Scientist: The target is a siderophore-interacting protein from Microbacterium: MSRPSGGSWLHRSARGAVSGSAGHGRAVGELAAAARAGDAAGVAQLLRPGVMLTVDGGGVVAAPDVAVEGVMPVASFLVDLLTQPRAAVRVESVNGVPGIVVCRDGRVVGVLSVRVRGRRILEAWLVANPDKLTRWTC

The starting binder is a nanobody: QVQLQESGGGLVQAGGSLRLSCAGSGRTSSIFSMAWFRQAPGKEREFVSSILRRSGVTVYRDSVKGRFTIARDNAANAVYLQMNSLKPEDTAVYYCAAFELFGSKTYWGQGTQVTVSS

The two are predicted to dock like this:
């Protein structure tokens, strides 16, 4: 696997340490890894107290205005989501920032966005409604 | 591919209790969550409660928190709704639903009537 050779802005980000953009990407990457490993405690460490997860899933957990609240309920939800059978989990750009795209059988079945504050996730949004996923590709 | 059958509805006085059951059959291995919805006459179907199949994480509509409890039995492919402290506004047809996250299909039961008299 080859890496892109354009690393000058990456050097500046690394020298800048803990910039918001780098911290967001790190949090998303660590989230994906911990959740795929089934590590709910590891996911919980990435979440702020009072974290909220909103789901637009056409009935998965609730109507669009109902949220999963709290560190362990949200962590457990994310582990369940990202360990579904035959799911491929990818960190991709979602509206210009790192997010998580869930693919199954070559189709996008979910897109997860997060808001990071102080190196931890404060809010998360899952779009699993097929009508809103048509523009996403695996 | 998933079939759902509700039972346990009926007539009860305000303050009473009922326990709804929903049995699933068919290809249930793809089900991410199971839920209860309800629909009163002349109103839109509304969410009541859900439970994730694997972790057991639950979500409740605010108006039923503390009164209703959802539970699951994965070996039986079943979900239950314990309804306590029932109020006349809980009167509705209650529907069991199952959701496949991938493919985004929702499966519905036929419904069971709950009537709460004052």
């Amino acid at each position: 696997m080859s890496r892109p050779s354009g690393g000058s802005w990456l050097h500046r980000s690394a020298r800048g340490a803990v910039s918001g953009s780098a911290g967001h990407g790190r949090a998303v990457g660590e989230l994906a890894a911990a959740a795929r490993a089934g590590d709910a405690a590891g996911v919980a460490q990435l979440l702020r107290p009072g974290v909220m997860l909103t789901v637009d899933g056409g009935g998965v957990v609730a109507a669009p205005d109902v949220a999963v609240e709290g560190v362990m309920p949200v962590a457990s939800f994310l582990v369940d989501l990202l360990t579904q059978p035959r799911a491929a989990v990818r960190v991709e750009s979602v509206n210009g920032v790192p997010g998580i795209v869930v693919c199954r059988d070559g189709r996008v079945v979910g897109v997860l966005s997060v808001r990071v504050r102080g190196r931890r996730i404060l809010e998360a949004w899952l779009v699993a409604n097929p009508d809103k996923l048509t523009r996403w590709t695996c | 591919q998933v079939q759902l059958q509700e039972s346990g509805g009926g007539l009860v006085q305000a303050g009473g209790s009922l326990r709804l059951s929903c049995a699933g059959s068919g290809r249930t291995s793809s089900i991410f969550s199971m839920a209860w919805f309800r629909q009163a006459p002349g109103k839109e179907r509304e969410f009541v409660s859900s439970i994730l199949r694997r972790s057991g994480v639950t979500v409740y509509r605010d108006s039923v928190k503390g009164r209703f409890t959802i539970a699951r039995d994965n070996a039986a492919n079943a979900v239950y709704l314990q309804m306590n402290s029932l109020k006349p506004e809980d009167t509705a047809v209650y529907y069991c639903a199952a959701f496949e996250l991938f493919g985004s299909k929702t499966y519905w039961g036929q419904g069971t009537q709950v009537t709460v008299s004052s």

How does it sit?

Colleague: The structures and binding effects here are all inferred by computation, not observed. With each chain numbered sequentially, the binder's Phe32 in CDR1 and Leu52 in CDR2 rest against Phe77 and Asp80 on a target helix. Its Arg54 and Ser55 hydrogen-bond to that helix's Thr83 and Asp80, respectively. CDR3 reaches the target's strands, while framework residues cover a target loop around Val61.

Scientist: Is Phe32Leu with Phe102Trp likely to hurt the interaction?

Colleague: Yes, it is predicted to. Leu32 keeps target Asp80 but loses Phe77 and Gln84. In CDR3, Trp102 gains a hydrogen bond to target Leu81's backbone, and the binder shifts. Either substitution could be responsible.

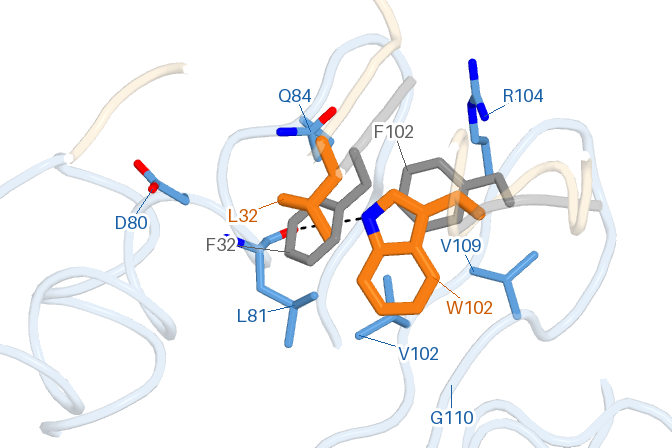
Phe32Leu and Phe102Trp, with old side chains gray and new ones orange, near target Asp80, Leu81 and Gln84 in blue. Each close-up shows one of several predicted models, with close polar atoms joined by dashes; some don't hold up in repeat predictions, and the text doesn't count them.

Scientist: Does Arg54Ser weaken the binder's hold?

Colleague: Yes, the modelled hold weakens. Arginine hydrogen-bonds to target Thr83's backbone and side chain, whereas serine only grazes Asp80. It is probably too short.

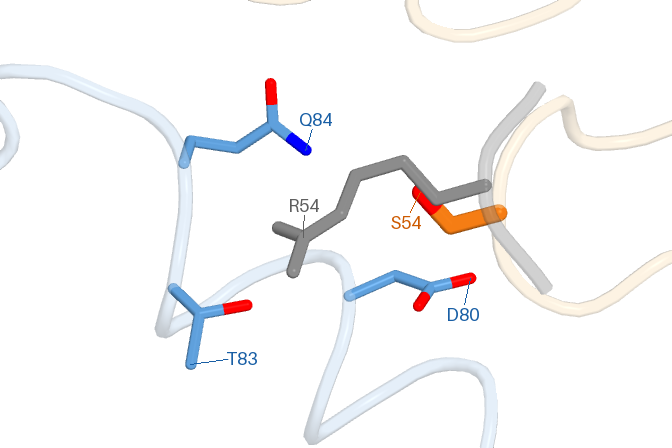
Arg54Ser beside target Asp80, Thr83 and Gln84.

Scientist: Does Phe32Lys with Leu52Arg reduce affinity?

Colleague: Yes, predicted affinity drops sharply, and no reliable binding arrangement emerges. Both original side chains cover target Phe77, whose ring plausibly prefers hydrophobic neighbours to two charges.

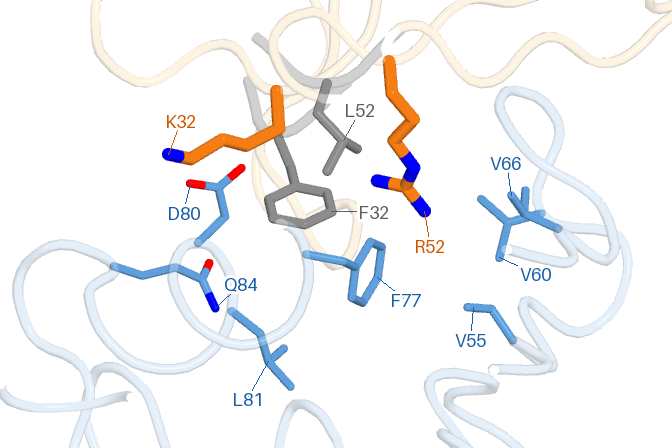
Phe32Lys and Leu52Arg with target Phe77 and Asp80.

Scientist: Would a Leu101Val candidate lose grip?

Colleague: No, its expected grip is about the same. This CDR3 residue trades target Leu81 for Gln84 as the binder shifts. The starting design remains the current lead.

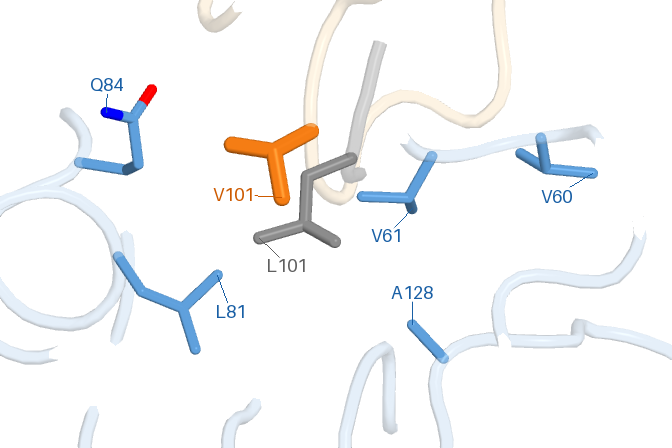
Leu101Val near target Leu81 and Gln84.

Scientist: Can Ser33Arg out-bind the current lead?

Colleague: No, it is predicted to fall far short, with no dependable placement. Ser33 in CDR1 just brushes target Val61, and there may be no room for arginine.

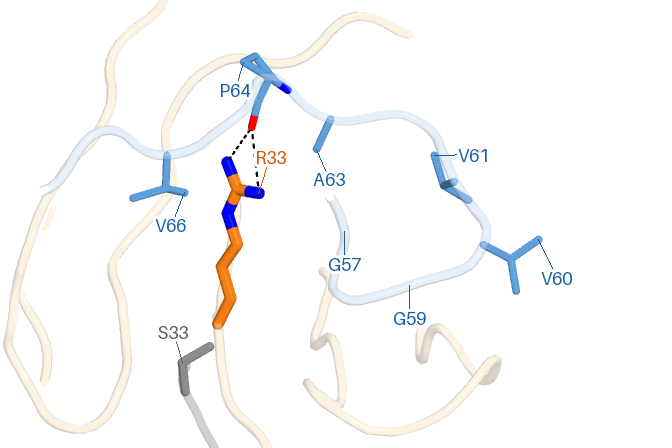
Ser33Arg with target Val60, Val61 and Val66.

Scientist: Is Arg54Lys with Phe99Leu harmful or helpful?

Colleague: Very helpful, by prediction, and this candidate becomes the current lead. Lys54 keeps a hydrogen bond to target Thr83 and lies against Asp80. In CDR3, Leu99 meets target Val61 instead of Gly57 and Val60. The binder resettles, bringing its Phe47 and Val59 onto target Pro64. The loop may fit better, but neither substitution can be credited alone.

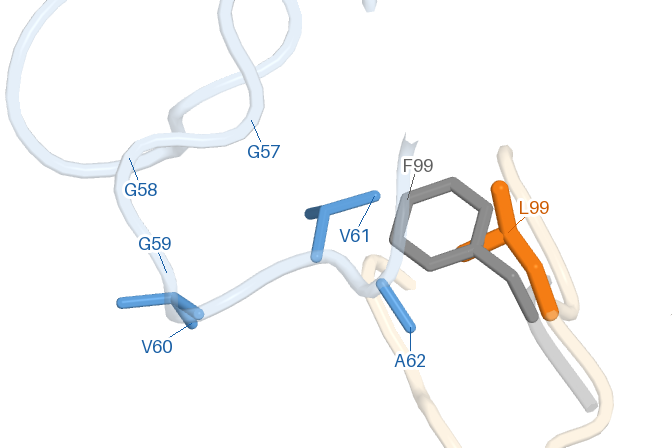
Phe99Leu near target Gly57, Val60 and Val61.

Scientist: Would Lys54Asn with Val57Ile hurt the interaction?

Colleague: Yes, the predicted damage is severe, with no convincing complex. Asparagine may not reach target Thr83 as lysine does, and isoleucine may crowd target Pro73 and Ser76, where CDR2's Val57 rests.

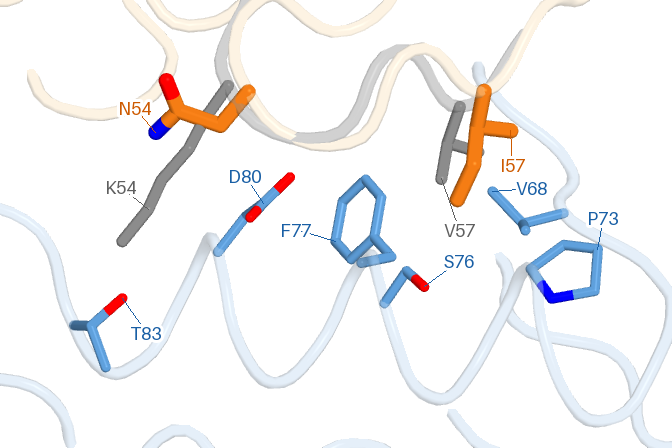
Lys54Asn and Val57Ile with target Pro73, Ser76 and Thr83.

Scientist: Does Lys54Arg with Ser104Glu reduce the hold?

Colleague: No, the computed hold hardly changes, and neither is kept. Arg54 regains target Thr83's backbone. CDR3's Glu104, replacing a barely engaged serine, forms a salt bridge with target Arg104 but approaches the negative Asp105, so attraction and repulsion may cancel.

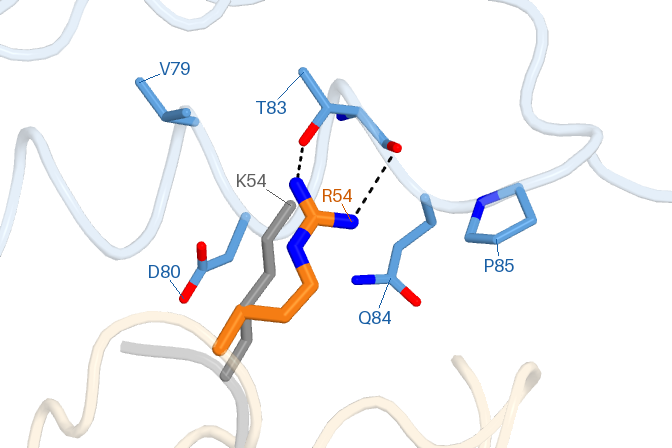
Lys54Arg beside target Asp80 and Thr83.

Scientist: Does Ser30Asp lower affinity?

Colleague: No, it raises predicted affinity and joins the current lead. Ser30 in CDR1 has no steady partner, while aspartate forms salt bridges with target Arg86 and Arg104. An idle position apparently now complements a positive patch.

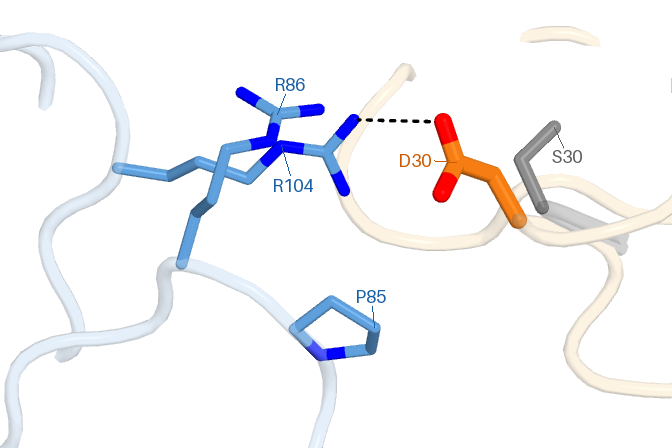
Ser30Asp near target Arg86 and Arg104.

Scientist: Would a Ser55Glu candidate lose grip?

Colleague: Yes, its modelled grip loosens greatly. The hydrogen bonds to target Asp80 vanish, and glutamate puts a negative charge beside that aspartate, probably repelling it.

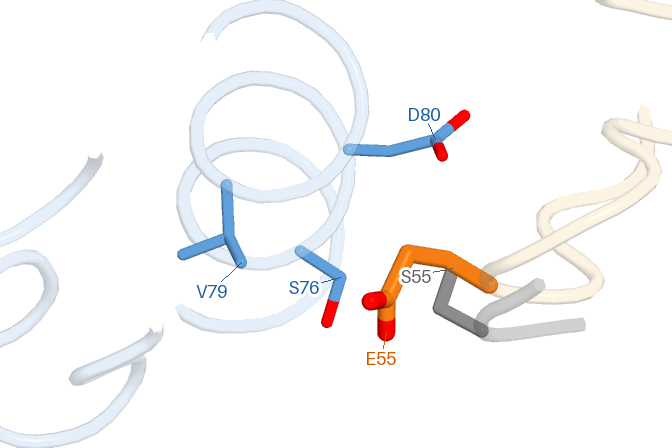
Ser55Glu beside target Ser76 and Asp80.

Scientist: Can Leu52Phe together with Ser55Glu beat the current lead?

Colleague: No, predicted binding is far weaker, and the binder finds no credible position. Phenylalanine might crowd leucine's place against target Phe77 and Asp80, but Ser55Glu alone could account for the loss.

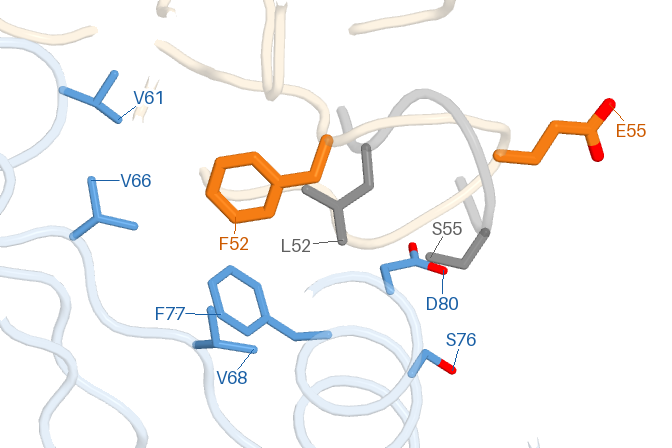
Leu52Phe and Ser55Glu with target Phe77 and Asp80.

Scientist: Is Phe32Trp with Leu99Phe harmful or helpful?

Colleague: Very harmful, as modelled. Trp32 keeps the same neighbours and Phe99 adds target Val60, yet the binder's Asp30 loses target Arg86, and its Lys54 no longer bonds to target Thr83. The added bulk may disturb the wider fit.

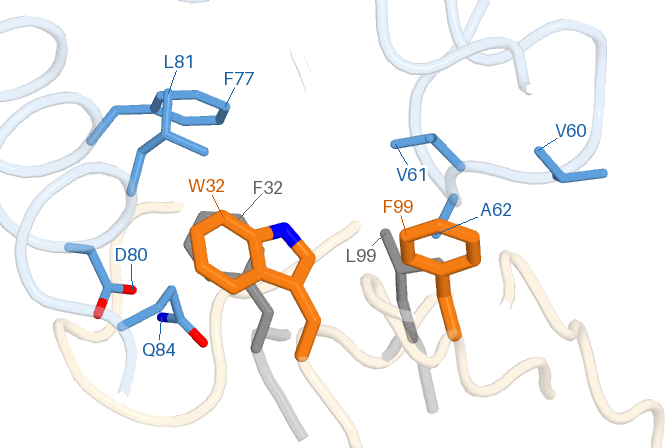
Phe32Trp and Leu99Phe near target Val60, Val61 and Phe77.

Scientist: Is Phe102Asn with Gly103Tyr likely to hurt?

Colleague: No, the interaction is predicted to stay about level, so the current lead stands. Asn102 exchanges packing against target Leu81, Gln84, Val102 and Val109 for a hydrogen bond to Asp105. Tyr103 leans on target Arg107, where glycine offers almost no contact, perhaps compensating.

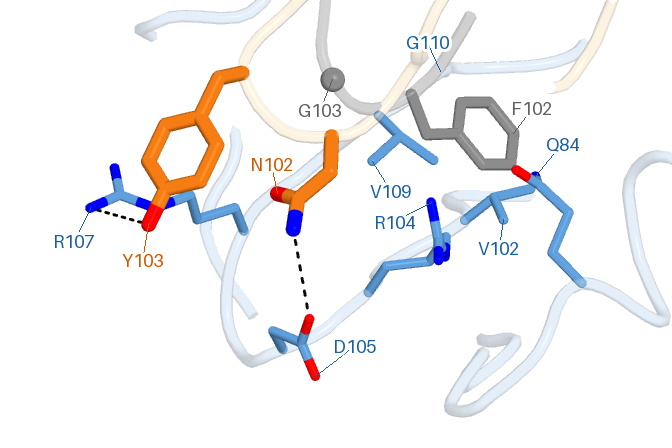
Phe102Asn and Gly103Tyr near target Asp105, Arg107 and Val109.

Scientist: Does Ser55Asp with Ser104Asn weaken the hold?

Colleague: Yes, the predicted hold is much weaker. Asn104 touches target Pro130 just as serine does. Asp55 is the likelier cause, since it replaces hydrogen bonds to target Asp80 with a nearby like charge, as glutamate does.

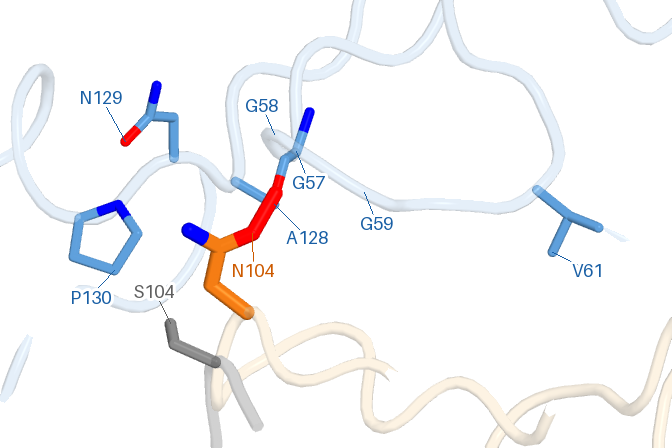
Ser104Asn near target Ala128 and Pro130.

Scientist: Does Phe32Trp alone reduce affinity?

Colleague: Yes, computed affinity falls steeply. Tryptophan keeps target Phe77 and Gln84 but loses Asp80 and Leu81. Both Trp32 candidates suggest that the larger ring fits this helix poorly.

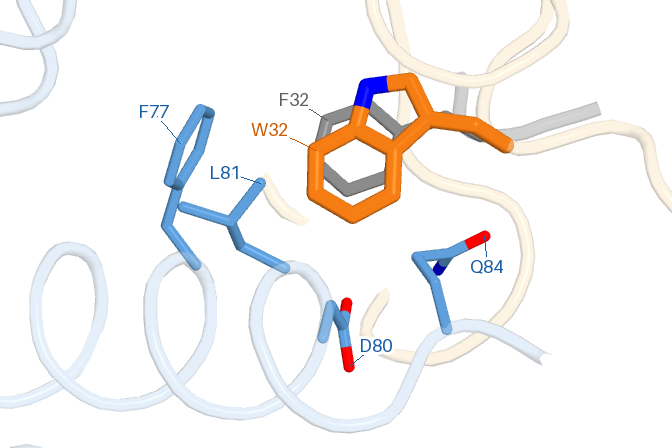
Phe32Trp beside target Phe77, Asp80, Leu81 and Gln84.

Scientist: Would a candidate with Leu99Ile and Phe102Leu lose grip?

Colleague: No, its grip is expected to tighten, making it the current lead. Ile99 meets target Ala62 instead of Val61. Leu102 keeps target Gln84 and Val109 while trading Leu81 and Val102 for Ala87 and Arg104. The binder's Thr106 also gains a hydrogen bond to target Val60's backbone. CDR3 may seat better, though each substitution's share is unknown.

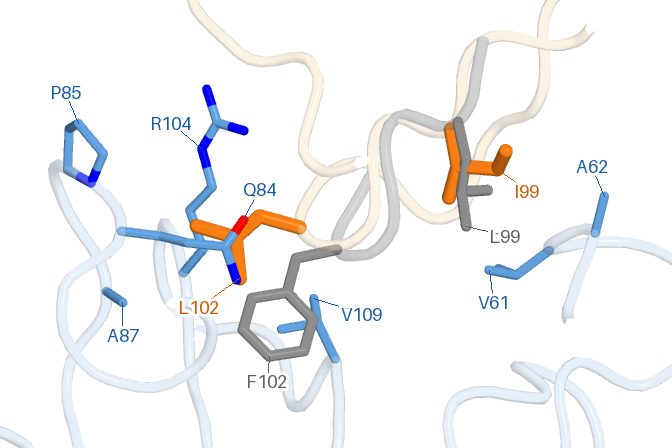
Leu99Ile and Phe102Leu near target Ala62, Ala87 and Arg104.

Scientist: Can Phe32His out-bind the current lead?

Colleague: No, it falls far short in the predictions. Histidine hydrogen-bonds to target Phe77's backbone but loses Gln84, and the binder's Leu102 slips off target Ala87 and Arg104. A polar ring seems a poor replacement for phenylalanine's hydrophobic face.

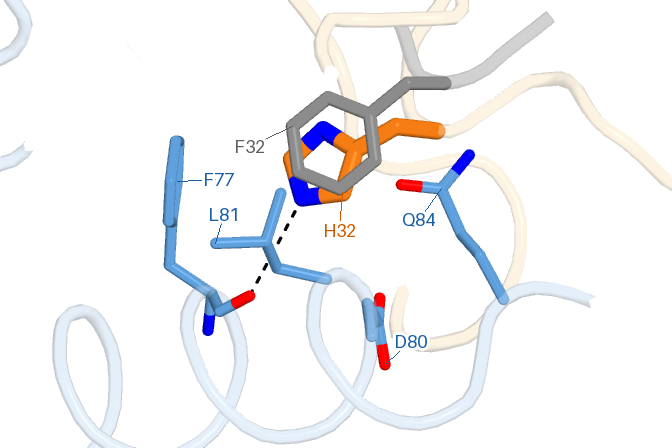
Phe32His beside target Phe77, Asp80, Leu81 and Gln84.

Scientist: Which design is best overall?

Colleague: The one carrying Ser30Asp, Arg54Lys, Phe99Ile and Phe102Leu. It has a confidently modelled interface and is predicted to bind far better than the start: QVQLQESGGGLVQAGGSLRLSCAGSGRTSDIFSMAWFRQAPGKEREFVSSILRKSGVTVYRDSVKGRFTIARDNAANAVYLQMNSLKPEDTAVYYCAAIELLGSKTYWGQGTQVTVSS

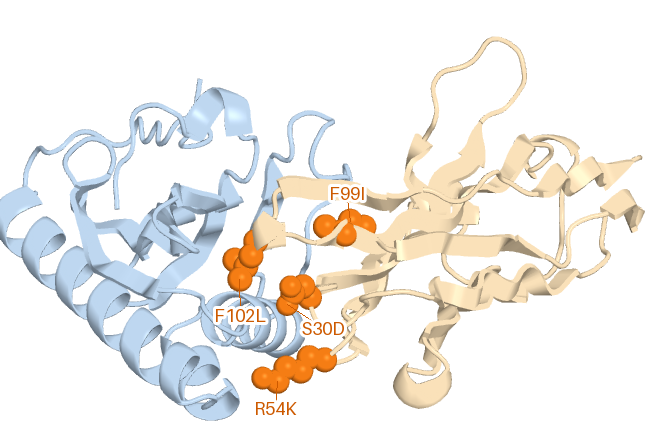
The whole final complex, with the target pale blue, the binder pale orange and side chains that differ from the start as orange spheres.

Scientist: What does this target want from a binder?

Colleague: Against the target helix, the predictions favor the binder's hydrophobic Phe32 and Leu52, a small hydrogen-bonding Ser55, and a long lysine or arginine at 54 that reaches target Thr83. They favor aspartate at binder position 30, facing target Arg104. Medium aliphatic side chains suit 99 and 102, against the target's loop and strands, although that evidence comes from paired substitutions, and 102 also tolerates asparagine alongside Tyr103.

The predictions disfavor negative charge at binder position 55 beside target Asp80, tryptophan or histidine at 32, a short side chain at 54, and arginine at 33.